Biochemist: A phenylalanine in a loop with two prolines marks this site on MtrA, a DNA-binding response regulator from Pseudomonadota.

The target sequence, possibly a single domain, is: MGDIRRILHVEDDPDIREIALLALSDLGGFDVLQCASGAEAVAHAEGFAPELLLLDVMMPGMSGFETLAALRKIAGLVQTPAIFMTSKDVSSQQHFEIHSTAIGAIQKPFDPVRLPDQLRQIVSDAQGI

The starting 63-residue minibinder is: PTYLEKLEIKRDEFRENLNDLKAEIDKTPASHKAHPIYIAIYRVALDKFNRTVQQVAEAKAAQ

Predicted starting complex, target first:
């Protein structure tokens, strides 16, 4: 089973980023690069070489879907697994896009205690295919 | 969503974080390596919750 270490986390709210960083880095032991926007993520992703993309869907400017599409144009990231963070009420169109482009989703609000294990489980399930 | 609606959602998210963390802290022995990390996350979530509650009150007063 592949051991995911480097996570690129894209979230525009700095308060949510702070909670997520404690959960993912301090509790989960991941190496986390956080970006406040899709544009920032595109600018920094290649140098970080993430093994997992954790993308909020609803962001100003570039959505999580647009961010993933842009990241997948980077040669080293074409196959990098993505997990979306979604609102409680996702549309049918959003459900389809998540399932066609990502290995899973986490519904917001996320549970900081569970988040690392949720990510590991989603990755484990995708690799068992 | 409006500015006030965004603040209310954020407040409610931090409240849920606090409830989840309190439950986990209550069932985790103080000697467990995760216990101090749960406390750290709880403290940050509590500060953010309190600030957001104040921001909601200020936004309502400005209407």
């Amino acid at each position: 089973m592949g051991d995911i270490r480097r996570i690129l986390h894209v979230e525009d709210d700095p308060d949510i980023r702070e909670i997520a960083l404690l959960a993912l880095s301090d509790l989960g032991g991941f190496d986390v690069l956080q970006c406040a926007s899709g544009a920032e993520a595109v600018a920094h992703a290649e140098g970080f070489a993430p093994e997992l993309l954790l993308l909020d869907v609803m962001m100003p400017g570039m959505s999580g879907f647009e961010t993933l599409a842009a990241l997948r144009k980077i040669a080293g990231l074409v196959q990098t697994p993505a997990i979306f963070m979604t609102s409680k009420d996702v549309s049918s169109q959003q459900h389809f896009e998540i399932h066609s482009t990502a290995i899973g989703a986490i519904q917001k609000p996320f549970d900081p205690v569970r988040l690392p294990d949720q990510l590991r489980q989603i990755v484990s399930d995708a690799q068992g295919i | 969503p409006t500015y006030l609606e965004k603040l209310e959602i954020k407040r409610d998210e931090f409240r849920e974080n606090l409830n989840d963390l309190k439950a986990e802290i209550d069932k985790t022995p103080a000697s467990h390596k995760a216990h101090p990390i749960y406390i750290a996350i709880y403290r940050v979530a509590l500060d953010k919750f309190n600030r957001t509650v104040q921001q909601v009150a200020e936004a309502k007063a400005a209407q």

How are its variants judged?

Structural biologist: Each is compared with the reference, the best design so far. All structures and binding outcomes here come from computation, with no measurement behind them.

Biochemist: What does E13H do in the binder's first helix?

Structural biologist: It is predicted to weaken binding greatly. E13 rests against target P109, whereas the histidine variant cannot be placed reliably, so its contacts offer no explanation.

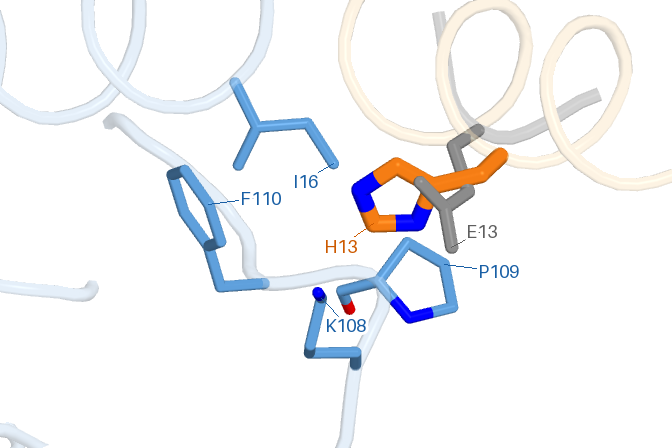
E13H overlaid on the earlier pose, with the old side chain gray, the new one orange, and target I16, K108, P109 and F110 blue. Only one of the repeated predictions is pictured each time, with dashes for its possible hydrogen bonds; the text goes by what most predictions agree on, which may be fewer bonds.

Biochemist: And K27D, further along that helix?

Structural biologist: Predicted binding falls sharply. K27 lies near the target's positive R114, so an acid looks attractive, but no dependable pose emerges to show such a pairing.

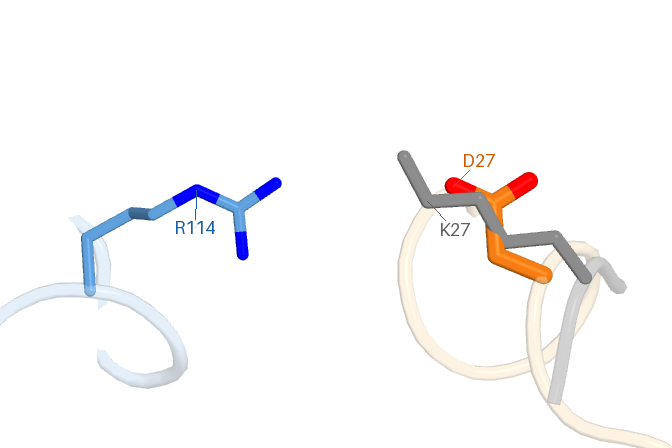
K27D overlaid on the earlier pose beside target R114.

Biochemist: What about A40H, in the second helix?

Structural biologist: This mutation is predicted to strengthen binding greatly, and the variant becomes the reference. Alanine only grazes target L22, while histidine lies against it. Covering that leucine plausibly outweighs binder I41 losing touch with target P112.

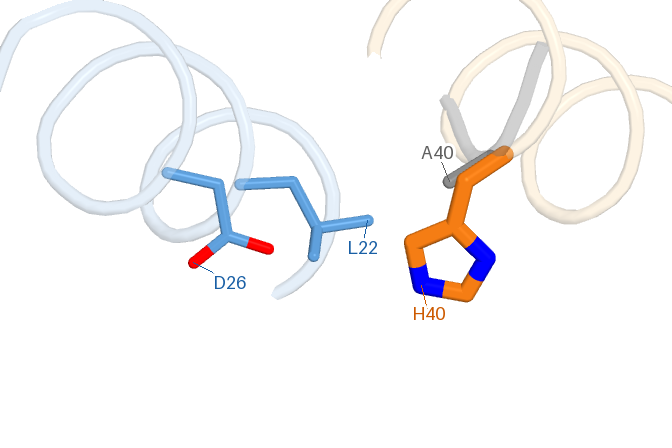
A40H with target L22 and D26.

Biochemist: How does E13H fare alongside binder H40?

Structural biologist: Again, it is predicted to weaken binding greatly. The glutamate touching target P109 is gone, and there is no trustworthy pose to interpret.

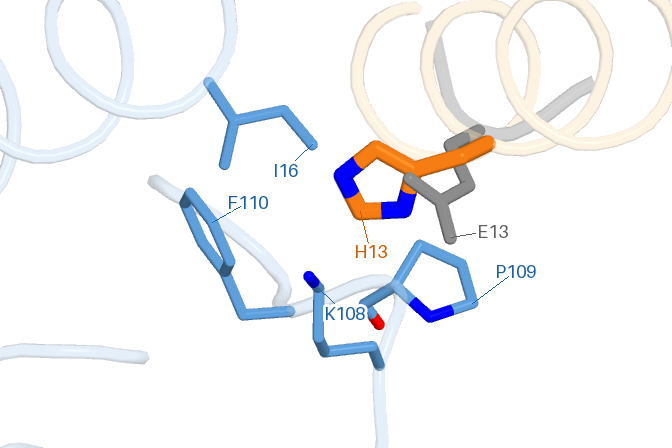
E13H overlaid on the earlier pose near target I16, K108, P109 and F110.

Biochemist: What happens with K10Y+E24D?

Structural biologist: Modelled binding is much weaker. Binder K10 gives up salt bridges to target D13 and D15, and the tyrosine meets target P109 instead. The shorter acid at 24 still pairs with target R114, but leaves V113 and approaches the negative D111. Several other contacts rearrange, and neither mutation can be blamed alone.

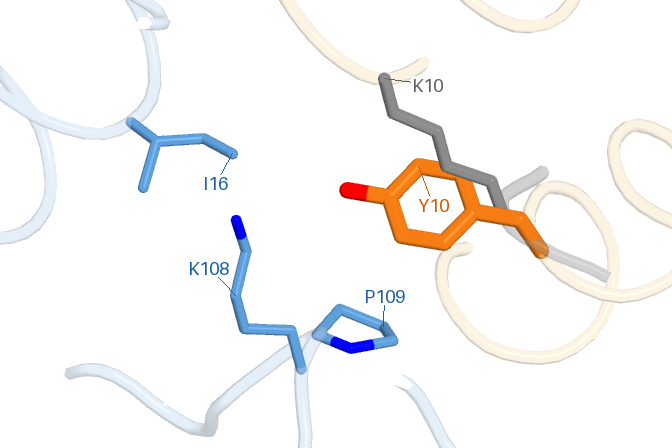
K10Y near target I16, K108 and P109, with the old binder overlaid on the new pose.

Biochemist: And E24Y alone?

Structural biologist: Predicted binding is essentially unchanged, so E24 stays. Tyrosine keeps the contact with target V113 and exchanges the R114 salt bridge for a hydrogen bond to D111, while binder L21 loses V113. The changes seem to balance.

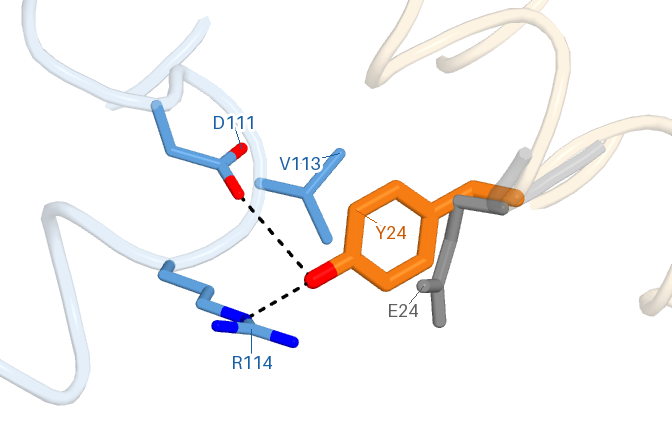
E24Y with target D111, V113 and R114.

Biochemist: What does H40K do?

Structural biologist: It is predicted to strengthen binding and is carried forward. Lysine retains the contact with target L22 and adds a salt bridge to target D26. A hydrocarbon stem with a positive tip probably suits a leucine beside an acid.

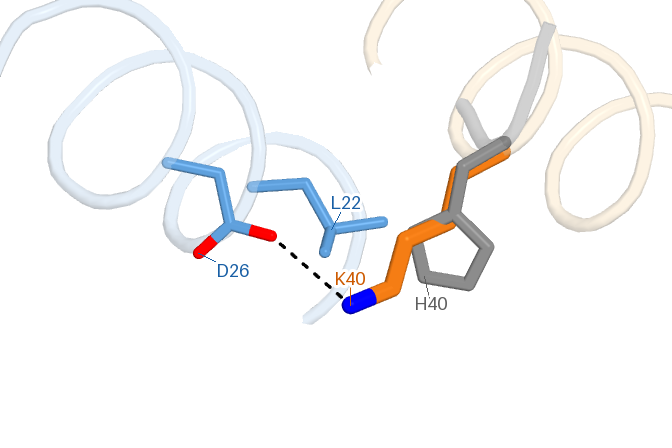
H40K with target L22 and D26.

Biochemist: How about N17V+K40E?

Structural biologist: The pair leaves predicted binding about level and is not kept. Valine touches target P112 as asparagine does. Glutamate at 40 loses target L22 and faces D26 with the same charge, while binder E16 gains a salt bridge to target K88. Compensation is possible, but evidently the lysine is dispensable in this combination.

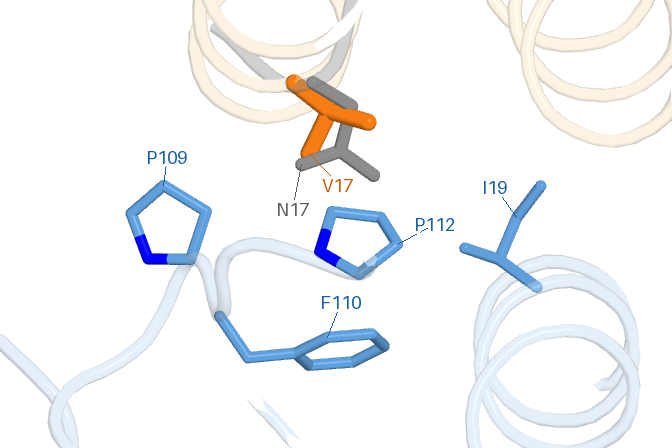
N17V with target I19, P109, F110 and P112.

Biochemist: And D20I+Y38A?

Structural biologist: Together they are predicted to weaken binding severely. Isoleucine stays against target D111 and removes a like-charge pairing. However, binder Y38 covers target L27 and V113, whereas alanine scarcely reaches V113. Losing the ring is a likely cost, though the pair does not isolate it.

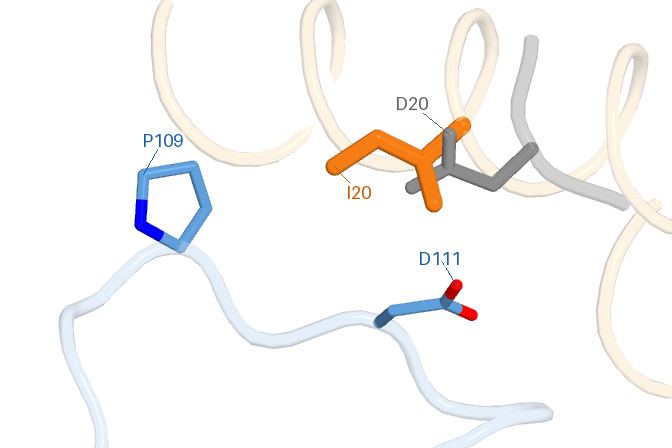
D20I with target P109 and D111.

Biochemist: What comes of K40R?

Structural biologist: Binding is predicted to weaken, so lysine stays. Arginine preserves the salt bridge to target D26 but loses the contact with L22, suggesting that positive charge alone does not account for lysine's advantage.

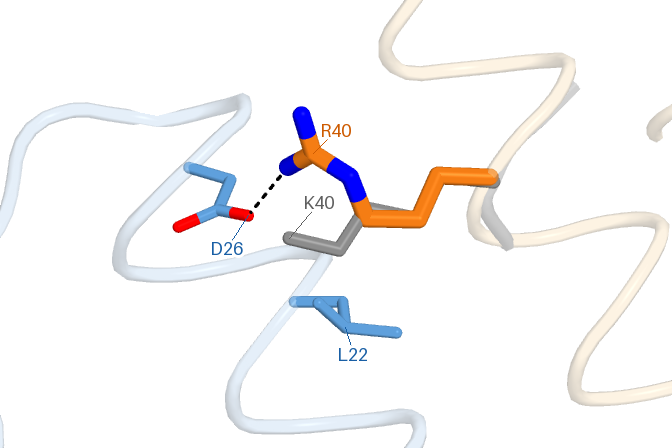
K40R with target L22 and D26.

Biochemist: What about F14M+I41F?

Structural biologist: Predicted binding drops steeply. Position 14 leaves target D15 and finds no lasting partner, while position 41 moves from target L22 to I19 and P112. The binder sits differently, perhaps to accommodate the new ring, although either mutation could be responsible.

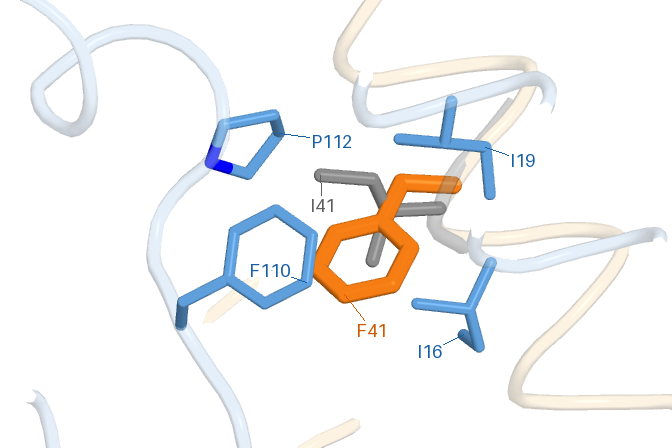
I41F near target I16, I19, F110 and P112, with the old binder overlaid on the new pose.

Biochemist: And E13H, now with binder K40 present?

Structural biologist: Here it is predicted to strengthen binding, and it joins the reference. Glutamate touches only target P109, but the histidine ring also reaches I16 and F110. Binder F14 gains target I16, and binder I41 gains target I19. Broader nonpolar contact may be the benefit. The contacts do not explain why this mutation fares so differently with alanine or histidine at 40.

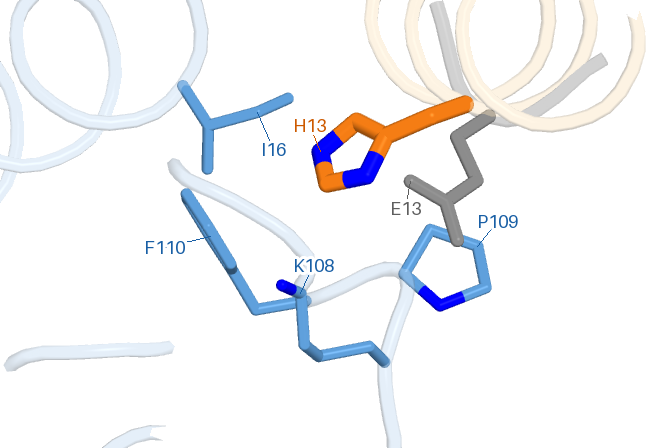
E13H with target I16, K108, P109 and F110.

Biochemist: How does E16S+A34D compare?

Structural biologist: Stronger binding is predicted, and both mutations are kept. Serine maintains the contact with target P109, while aspartate settles against target L27, which alanine only brushes. Target I19 now meets binder F14 and N17 in place of I41 and V44. Either mutation could drive the gain.

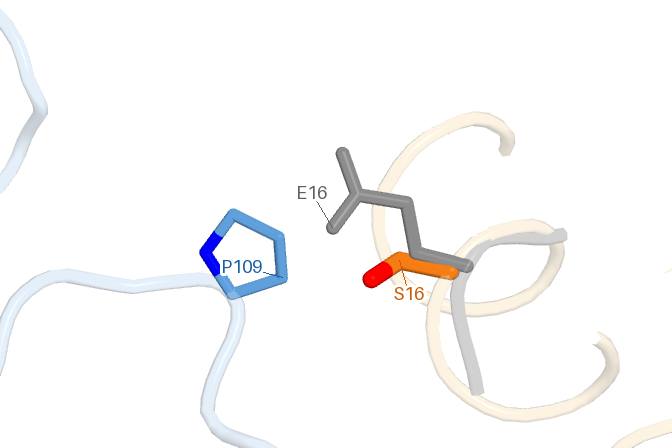
E16S with target P109.

Biochemist: And D34N?

Structural biologist: It makes no appreciable difference to predicted binding, so D34 remains. Both side chains lean on target L27, which suggests the charge matters little here.

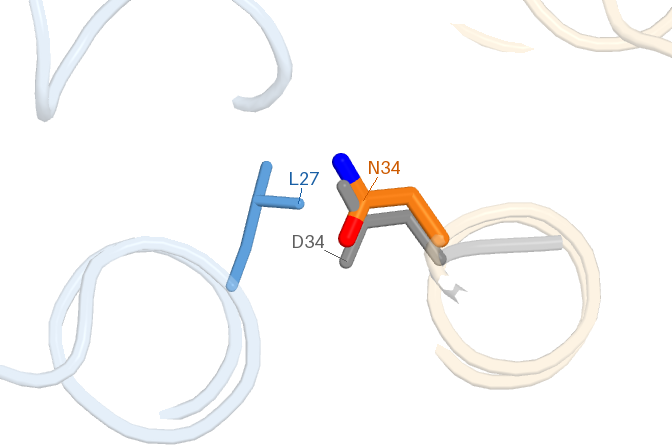
D34N with target L27.

Biochemist: What does I41L change?

Structural biologist: Modelled binding holds steady, and I41 is retained. Both isomers contact target L22 and P112. Target I19 shifts from binder F14 and N17 to V44, apparently an even trade.

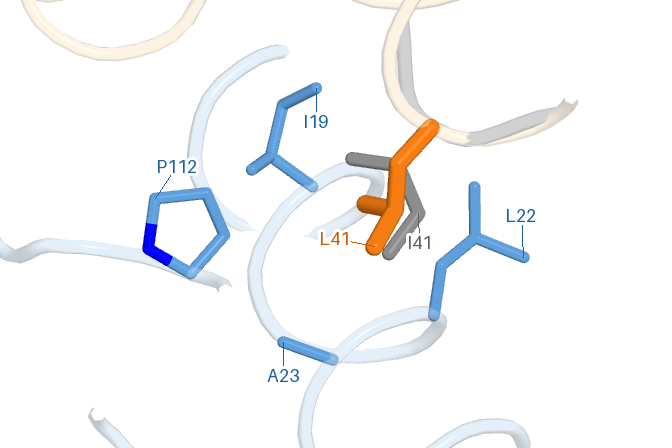
I41L with target I19, L22, A23 and P112.

Biochemist: How about Y38V+V44N?

Structural biologist: This pair is predicted to weaken binding greatly. Binder Y38 covers target L27 and V113, and binder V44 meets target E18 and L22, but neither replacement holds a stable contact. Shrinking one and making the other polar probably undermines the second helix's grip, in unknown shares.

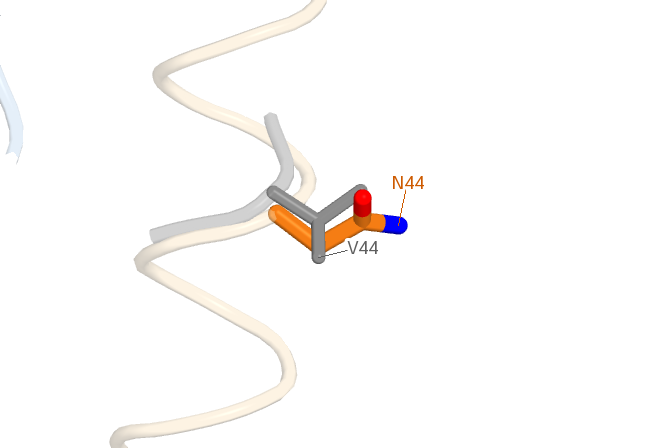
V44N with the old binder overlaid on the new pose and no target residue close enough to draw.

Biochemist: And L21Y?

Structural biologist: Much weaker binding is predicted. Leucine fits against target P112 and V113, while tyrosine keeps only V113. Binder K10 also loses packing against target D15, and contacts around target I19 reshuffle. The ring may be too bulky beside this loop.

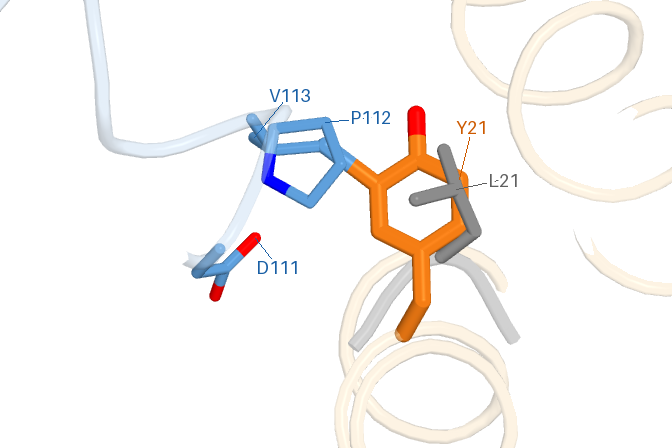
L21Y with target D111, P112 and V113.

Biochemist: Which design ranks highest overall?

Structural biologist: The one carrying E13H+E16S+A34D+A40K, with a confidently modelled interface and far stronger predicted binding than the start.

Its sequence is: PTYLEKLEIKRDHFRSNLNDLKAEIDKTPASHKDHPIYIKIYRVALDKFNRTVQQVAEAKAAQ

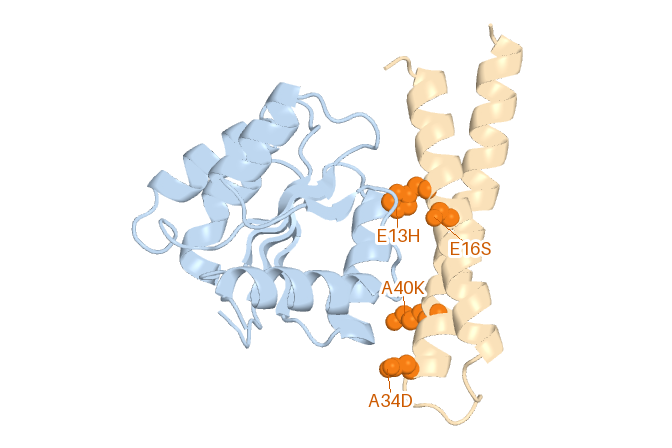
The final complex, with the target pale blue, the binder pale orange and the side chains that differ from the start as orange spheres.

Biochemist: What does this target want from a binder?

Structural biologist: The predictions favor two helices covering a nonpolar patch, with complementary charges around it. On the first helix, H13, F14, N17 and L21 cover target I16, I19 and the loop from P109 to V113, although histidine is favored only in the background containing K40. On the second, I37, aromatic Y38, isoleucine or leucine at 41, and V44 cover the surface around target L22 and L27. Lysine suits position 40, reaching both target L22 and D26. Binder S16 and D34 are favored as a pair, with asparagine equally acceptable at 34.

Around the patch, binder K10 and K48 pair with the target acids D13, D15 and E18. Binder E24 pairs with target R114, though tyrosine is tolerated in its place.

The predictions disfavor tyrosine at 21, aspartate at 27 and arginine in place of K40. With less certainty about the individual mutations, they also disfavor combinations that shrink Y38, make V44 polar, remove K10's charge or put an aromatic ring at 41.